The surface to be covered on our target, a carbonyl reductase from a protostome, is built mostly from loops. It offers a binder positively charged side chains, exposed backbone and several hydrophobic patches.

The target sequence: MSSTAKKLDGRIAIVTASTDGIGFAVAKRLASDGAQVVVSSRKQKNVDAAVAKLKTEGLTVTGMVCHVGLKEDREKLIEDTVSKFGGLDILISNAAVNPVFGPVLSCPEDAWDKIFDINVKTAFLLAKSAVPHMEKRGRGSIIFISSIAGFQPFSALGAYSVSKTALLGLTKVLAQEVGHSGIRVNCIAPGVIQTKFSAMLVDNDDVRNKVLEGIPLQRIGQPDDMGGLASFLCSDDASFITGENIVAAGGAQSRL

The starting binder, a 123-residue nanobody: QVQLVESGGGLVQPGGSLRLSCAASGFTISDNYMTWVRQAPGKGPEWIATIYEDGSLYYDDSTKGRFTISRDNAKNTLYLQMTSLKPEDTALYYCAKEVDDGFYDYFSYLAYRGPGTQVTVSS

Co-folded model of the target and the binder:
Amino acid sequence: MSSTAKKLDGRIAIVTASTDGIGFAVAKRLASDGAQVVVSSRKQKNVDAAVAKLKTEGLTVTGMVCHVGLKEDREKLIEDTVSKFGGLDILISNAAVNPVFGPVLSCPEDAWDKIFDINVKTAFLLAKSAVPHMEKRGRGSIIFISSIAGFQPFSALGAYSVSKTALLGLTKVLAQEVGHSGIRVNCIAPGVIQTKFSAMLVDNDDVRNKVLEGIPLQRIGQPDDMGGLASFLCSDDASFITGENIVAAGGAQSRL
Amino acid sequence: QVQLVESGGGLVQPGGSLRLSCAASGFTISDNYMTWVRQAPGKGPEWIATIYEDGSLYYDDSTKGRFTISRDNAKNTLYLQMTSLKPEDTALYYCAKEVDDGFYDYFSYLAYRGPGTQVTVSS
Repeated sequence: MSSTAKKLDGRIAIVTASTDGIGFAVAKRLASDGAQVVVSSRKQKNVDAAVAKLKTEGLTVTGMVCHVGLKEDREKLIEDTVSKFGGLDILISNAAVNPVFGPVLSCPEDAWDKIFDINVKTAFLLAKSAVPHMEKRGRGSIIFISSIAGFQPFSALGAYSVSKTALLGLTKVLAQEVGHSGIRVNCIAPGVIQTKFSAMLVDNDDVRNKVLEGIPLQRIGQPDDMGGLASFLCSDDASFITGENIVAAGGAQSRL
Repeated sequence: QVQLVESGGGLVQPGGSLRLSCAASGFTISDNYMTWVRQAPGKGPEWIATIYEDGSLYYDDSTKGRFTISRDNAKNTLYLQMTSLKPEDTALYYCAKEVDDGFYDYFSYLAYRGPGTQVTVSS
């Protein structure tokens, strides 16, 4: 194992909101593929639990507390990573919030501001902070985690959907600006993912069956379905892929 | 292990009031975004209100002014105070803990929820 180079050996990665769900699955897969991974969340106990859980699976990661909405936390996350590991190669921007559900015309102004502050502004600002360090390495990979809702908005996810669409544009703009430095910027748009479901969907077959009608692969996605895609996009096997918004939704319709 | 148990539902006359409770264990409610959701027969889940860890409150328009979300951090309990109840408020009411990693779809706010408590508004 240690005598064989893994596809992400020598890579230094930050994954935001990576103590649970998709972020955790991505962090786990990057670490499994040889990257030095920083996991982060706004809560120390969640960071500690994620580090411990990965350790029981034979993976060593570094934990850092970071509330991405706080400037000092964003700056410290990048600075401490570079100080500890000597550089930065991979940024997975996964953190987001959605304090309201319903039609976008019902979204209170302060909820709109919070959604855009966290889901769009902080994603941009983290990328902005990461790019100079990736330029020094002569390589880099940035992945934004969006959603199929960013392609096909749902009224129940109004302002959230719009914020996820904004990430599609941010991906393309950044890819154009940083490609000359060997930095690739891509987006993963997951479909319906079972992050914390246990018995709830199993106990309601009608709800599950209706969801499955829209998914050609006939299953709800798992967080682990995103890990392989993220690792591939960060690897040299994806060296000609940048500016792409990649839907991973089991075939669920995302665009015309 | 995250557990949520709703209580306080029942049969009430139109115009009446109820206070729903949600007892939480396995996590601290003040460290999390907490949500009330309801589901009427033959309908999908409907979001009612969310309280953030910093105390910020967000309400759906249809119940705004009649329903109030609150919490008691010492008891680790979430509340929904309902007033001016109408027959269309008849539903199974759930509390839910939102996921920490920030990914959302239509079902994300149902990830950690209890069995619910029935509210029936009938004359």

Numbering runs sequentially along each chain, without an antibody scheme. Every structure and binding effect here is computed rather than measured. Each variant is built on and compared with the reference, the best design so far.

Does Phe103Glu+Tyr104Gly+Tyr106Phe gain or lose affinity? Neither; predicted affinity is about unchanged. In CDR3, the binder's third recognition loop, position 103 gives up target Ile22, Ser147, Pro190 and Ile193, Gly104 only grazes target Tyr160, and the ring at 106 moves from target Ala156 to Leu157. The contacts don't explain why losing so much packing costs so little.

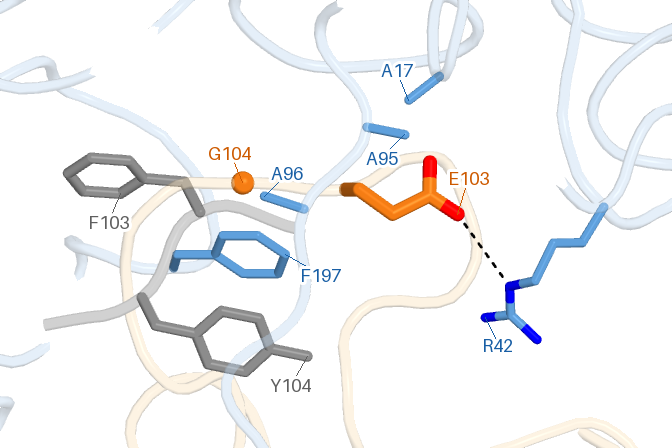
Phe103Glu+Tyr104Gly near target Ala96 and Phe197, with the old binder overlaid on the new pose, old side chains gray, new ones orange and target residues blue. Here and below, any dashes link polar atoms that lie close in one sampled model; only those that persist from model to model count as bonds in the text.

Suppose we can afford only variants that improve binding: does Asp105Ala+Leu110Thr qualify? It doesn't; predicted binding goes down. Both CDR3 positions make only glancing contacts before and after, 105 near target Leu157 and 110 near target Met200. But the binder repositions and its Phe103 loses much of its packing, so the original residues may help support the loop.

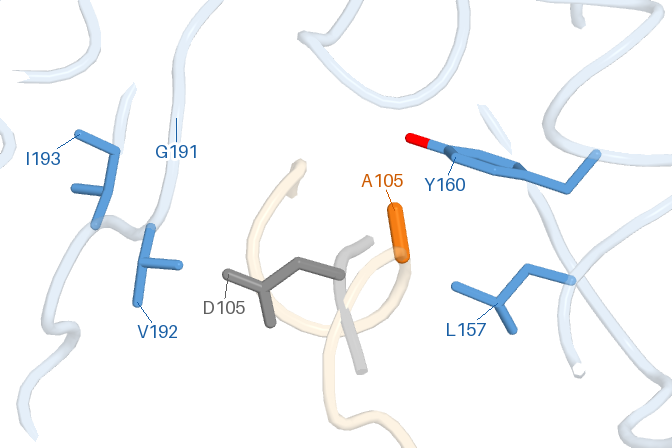
Asp105Ala beside target Leu157, Gly191, Val192 and Ile193.

If we swap in Thr50Met+Asp100Thr+Leu110Ile, does the binder hold on any differently? Yes, its modelled hold weakens. Binder Asp100 trades a salt bridge to target Lys43 and a hydrogen bond to target Asn46 for threonine's contact with target Phe197. In CDR2, Met50 loses the hydrogen bond to target Pro99's backbone, while Ile110 meets target Leu201 and the binder resettles. Lost polar pairing is a plausible cause, though no substitution is isolated.

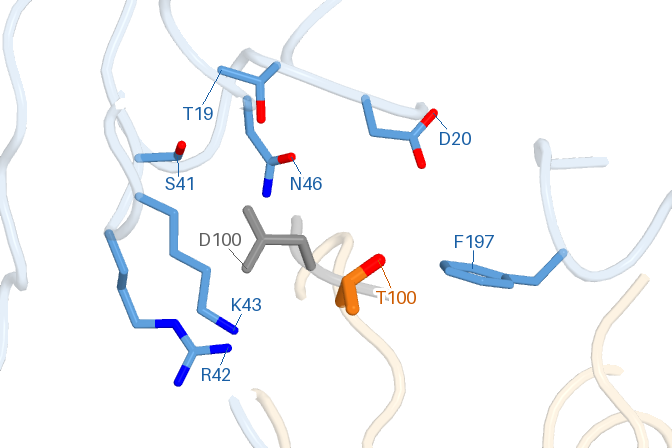
Asp100Thr with target Lys43, Asn46 and Phe197.

Would you call Val99Tyr better, worse or a tie? A predicted tie. This CDR3 valine only brushes target Lys196, whereas tyrosine lies against target Asp20, Thr195 and Phe197 and hydrogen-bonds to Thr195 and the Lys196 backbone. Binder Asn32 loses its hydrogen bond to target Lys43, perhaps offsetting the gain.

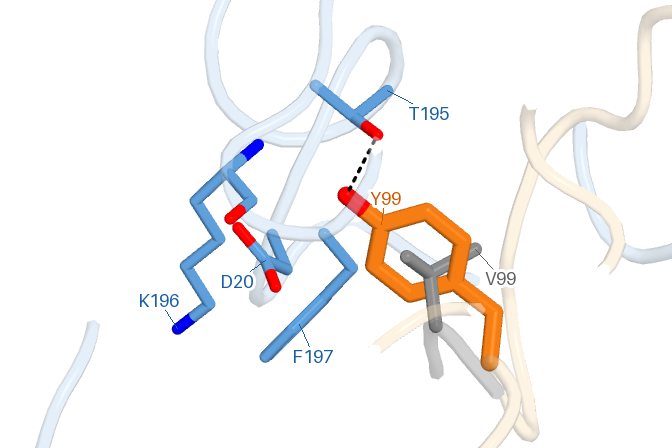
Val99Tyr among target Asp20, Thr195, Lys196 and Phe197.

How does Glu98Trp alter recognition of the target? Computed recognition stays about the same. The CDR3 glutamate has no steady partner, and even tryptophan only skims target Asn98, so its bulk apparently adds little useful contact.

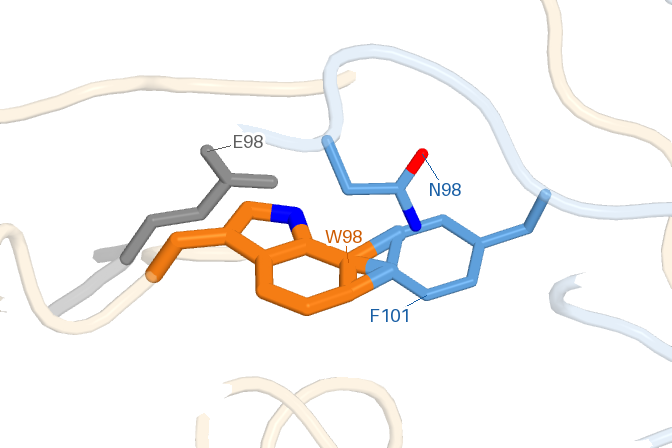
Glu98Trp near target Asn98 and Phe101.

If Phe103Asp were made, what would happen to the binder's grip? It is predicted to tighten, and this variant becomes the reference. Of the ring's packing partners, aspartate keeps only target Ile22, but nearby binder Asp101 gains hydrogen bonds to the backbone of target Ser18 and Thr19. A smaller residue may let CDR3 seat that carboxylate better.

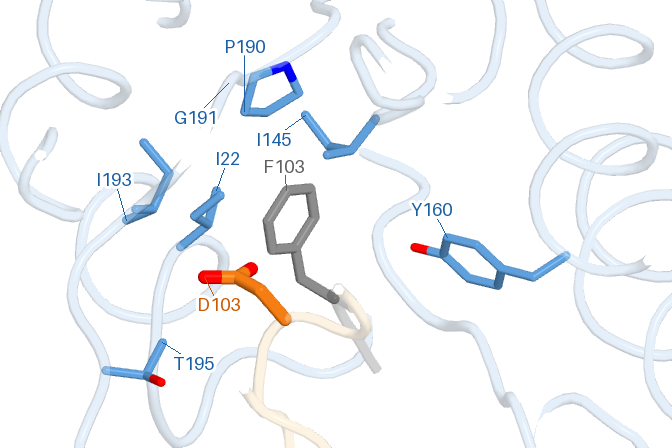
Phe103Asp with target Ile22, Pro190 and Ile193.

Does Glu53Tyr+Asp101Glu+Tyr106Glu gain or lose affinity? It loses predicted affinity. Binder Glu101 forms a salt bridge with target Arg42 but abandons aspartate's hydrogen bonds to target Ser18, Thr19 and Ser41, perhaps because it is too long. In CDR2, Tyr53 replaces a salt bridge to that arginine with packing and a hydrogen bond to target His67, while Glu106 loses target Ala156. Any of the three could contribute.

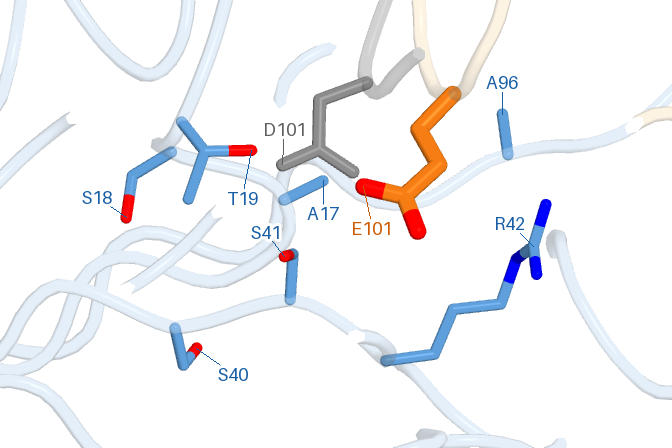
Asp101Glu beside target Ser18, Thr19, Ser41 and Arg42.

Would Asp101Glu+Tyr104Asn earn a place in a budget reserved for improvements? No; computed binding falls. Binder Glu101 again exchanges aspartate's hydrogen-bond network for target Arg42. Asn104 leaves the tyrosine's contacts with target Val97 and Asn98 to hydrogen-bond with target Asn94 and Lys164, and the binder moves. Suspicion falls on Glu101, which this variant shares with the previous one.

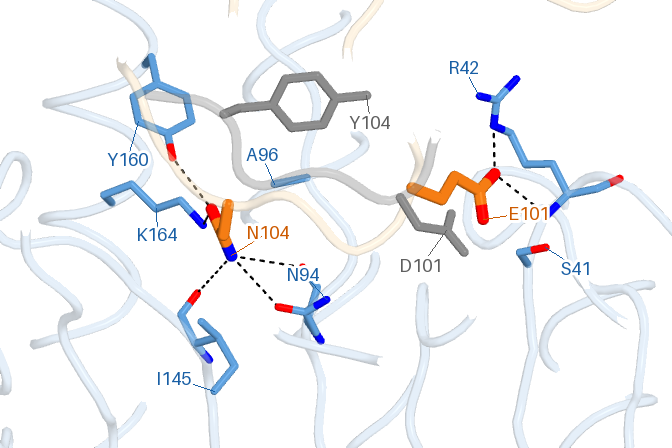
Asp101Glu+Tyr104Asn with target Arg42, Asn94, Tyr160 and Lys164.

With Asp103Arg swapped in, does the hold change? Yes, it is predicted to weaken. Arginine keeps target Ile22 and reaches Pro190, but binder Asp101 loses its bonds to the target backbone and binder Asp100 its salt bridge to target Lys43. As with phenylalanine, bulk here seems to come at the neighbours' expense, and the reversed charge may add to the cost.

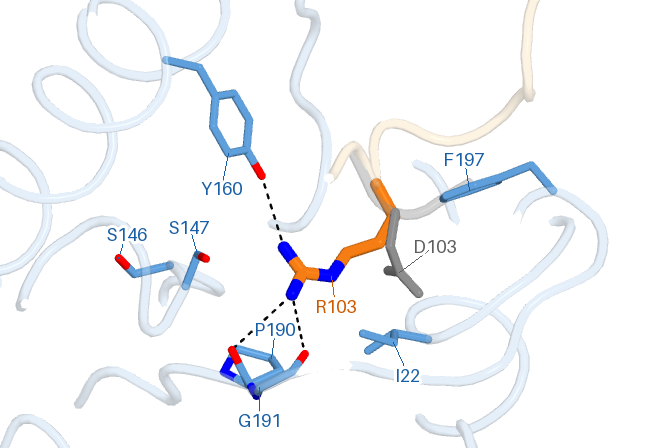
Asp103Arg near target Ile22, Ser147 and Pro190.

Better, worse or a tie for Tyr52Trp+Ser108Asp? Better, by prediction, and both substitutions join the reference. In CDR2, the broader Trp52 ring keeps target Pro99 and Lys114 and adds Val97. In CDR3, Asp108 hydrogen-bonds to target Thr195, where serine merely brushed target Phe197. Either the added hydrophobic cover or the new bond could be responsible.

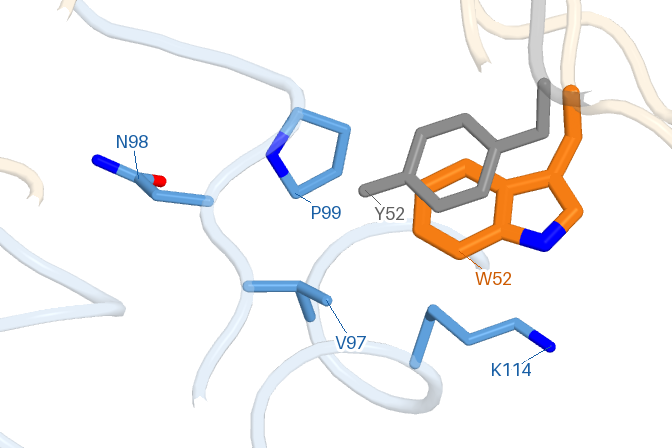
Tyr52Trp with target Val97, Pro99 and Lys114.

What does Tyr58Asn do to recognition? Modelled recognition is essentially unchanged, so Tyr58 stays. This CDR2 ring rests against target Pro99, Asp110 and Ala111; asparagine loses the first, hydrogen-bonds to the second and keeps the third. A polar bond seems to compensate for lost packing.

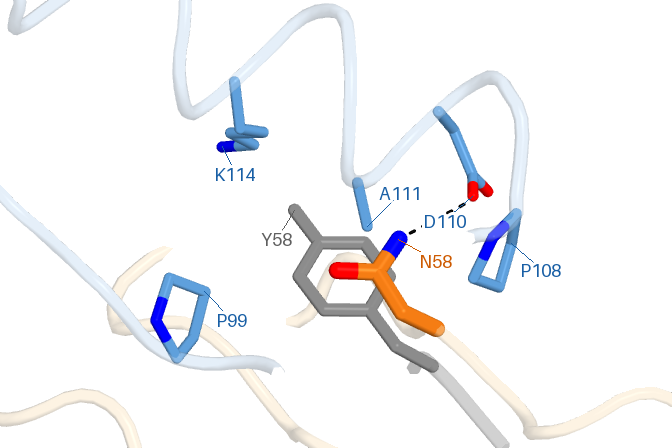
Tyr58Asn beside target Pro99, Asp110 and Ala111.

If Glu53Tyr+Tyr106Glu were made, how would the grip respond? It is expected to loosen. Binder Tyr53 again trades its salt bridge for contacts with target Arg42 and His67. Binder Tyr106 has no steady partner in this reference, whereas Glu106 hydrogen-bonds to target Ser147 and lies against target Phe154 and Leu157. Drawing a charge out of water into such hydrophobic company may cost more than the bond repays.

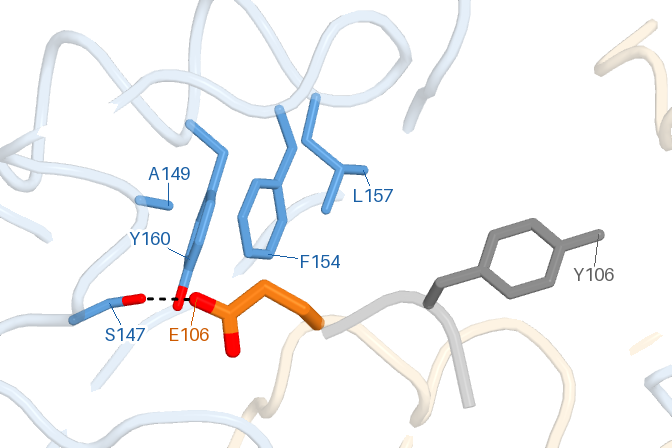
Tyr106Glu near target Ser147, Phe154 and Leu157, with the old binder overlaid on the new pose.

Is affinity gained or lost with Thr50Leu+Glu53Tyr+Tyr104Asn? Predicted affinity rises, and all three enter the reference. Binder Leu50 meets target Pro99 with a hydrophobic side chain in place of a hydrogen bond. Tyr53 gives up the salt bridge but lies along target Arg42 and His67, hydrogen-bonding to the arginine. The smaller Asn104 releases target Val97, keeps target Ala96 and Tyr160, and bonds through its backbone to target Asn98. Tyr53 and Asn104 both appeared in losing variants, so context seems to matter, and we cannot assign individual credit.

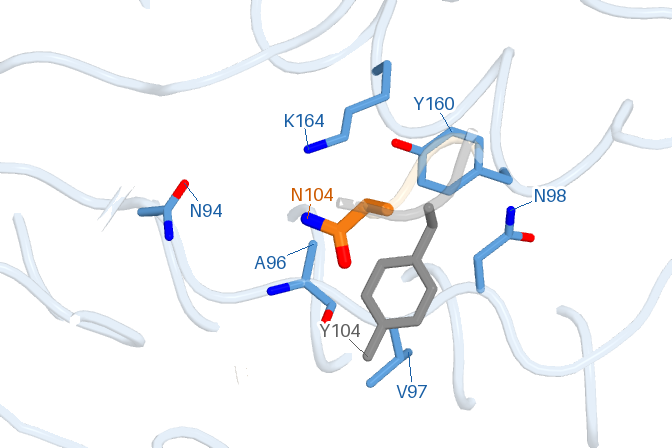
Tyr104Asn among target Ala96, Val97, Asn98 and Tyr160.

If only stronger binding earns funding, does Tyr109Arg qualify? It doesn't; predicted binding drops. This CDR3 arginine keeps the tyrosine's contact with target Phe101 and adds Leu157, but a charge probably suits those hydrophobic partners poorly. Despite some gains elsewhere, binder Trp47 and Asp101 lose hydrogen bonds to the backbone of target Pro99 and Ser18, respectively.

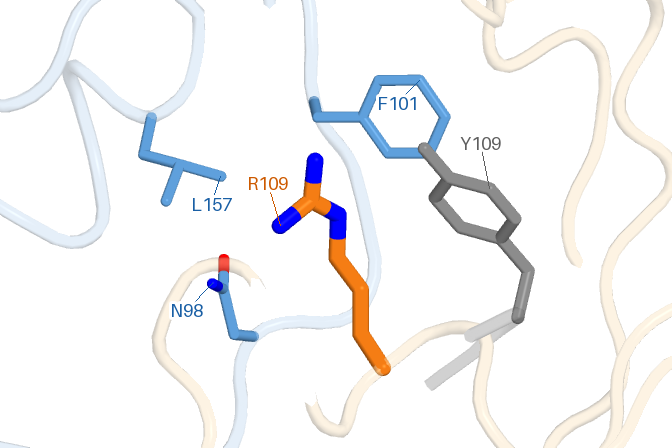
Tyr109Arg near target Phe101 and Leu157, with the old binder overlaid on the new pose.

Does swapping in Tyr53Asp+Asp101Leu change the binder's hold? Yes, the predicted hold is far weaker. Binder Asp53 restores a salt bridge to target Arg42 but loses target His67. Leu101 has no side-chain oxygens to bond with target Ser18, Thr19 and Ser41, and retains only target Ala17. The binder shifts, and its framework Trp47 loses target Phe101 and the bond to Pro99. Losing the Asp101 network is a likely cause, although position 53 may share the blame.

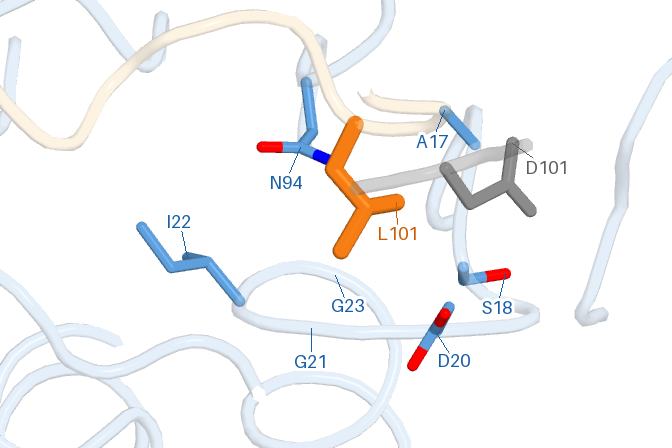
Asp101Leu beside target Ala17, Ser18 and Asp20.

The best design overall carries Thr50Leu+Tyr52Trp+Glu53Tyr+Phe103Asp+Tyr104Asn+Ser108Asp. It is predicted to bind far better than the start, with a confidently modelled interface.

Its sequence: QVQLVESGGGLVQPGGSLRLSCAASGFTISDNYMTWVRQAPGKGPEWIALIWYDGSLYYDDSTKGRFTISRDNAKNTLYLQMTSLKPEDTALYYCAKEVDDGDNDYFDYLAYRGPGTQVTVSS

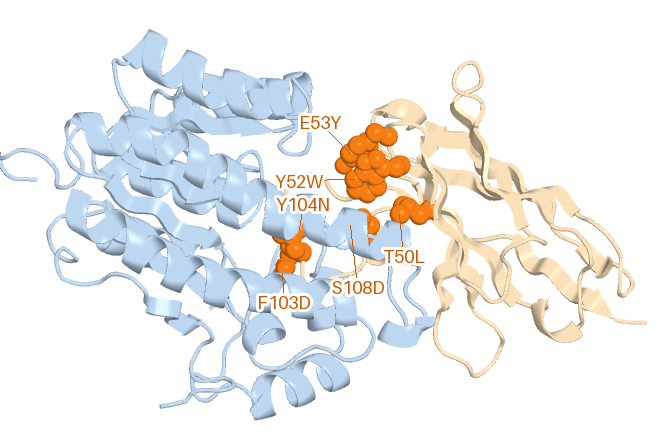
The final complex, with the target pale blue, the binder pale orange and side chains that differ from the start as orange spheres.

So what does this target want? The predictions favor short acidic side chains in CDR3: Asp100 pairing with target Arg42 and Lys43, Asp101 hydrogen-bonding to target Ser18, Thr19 and Ser41, and aspartate over phenylalanine or arginine at 103, the only gain traced to a single substitution.

They also favor hydrophobic and aromatic cover for the target loop from Val97 to Phe101, supplied by binder Trp47, Leu50, Trp52 and Tyr109. Binder Tyr53 against target Arg42 and His67, and a compact Asn104 by target Tyr160, are favored as a set with Leu50, while binder position 58 accepts either a ring or an amide.

The predictions argue against arginine at binder positions 103 and 109. Less certainly, since these changes never come alone, they discourage glutamate at 106 and replacing the binder's aspartates at 100, 101 or 105. Extra contacts by themselves do not reliably raise predicted affinity, so judge each substitution by what happens to its neighbours too.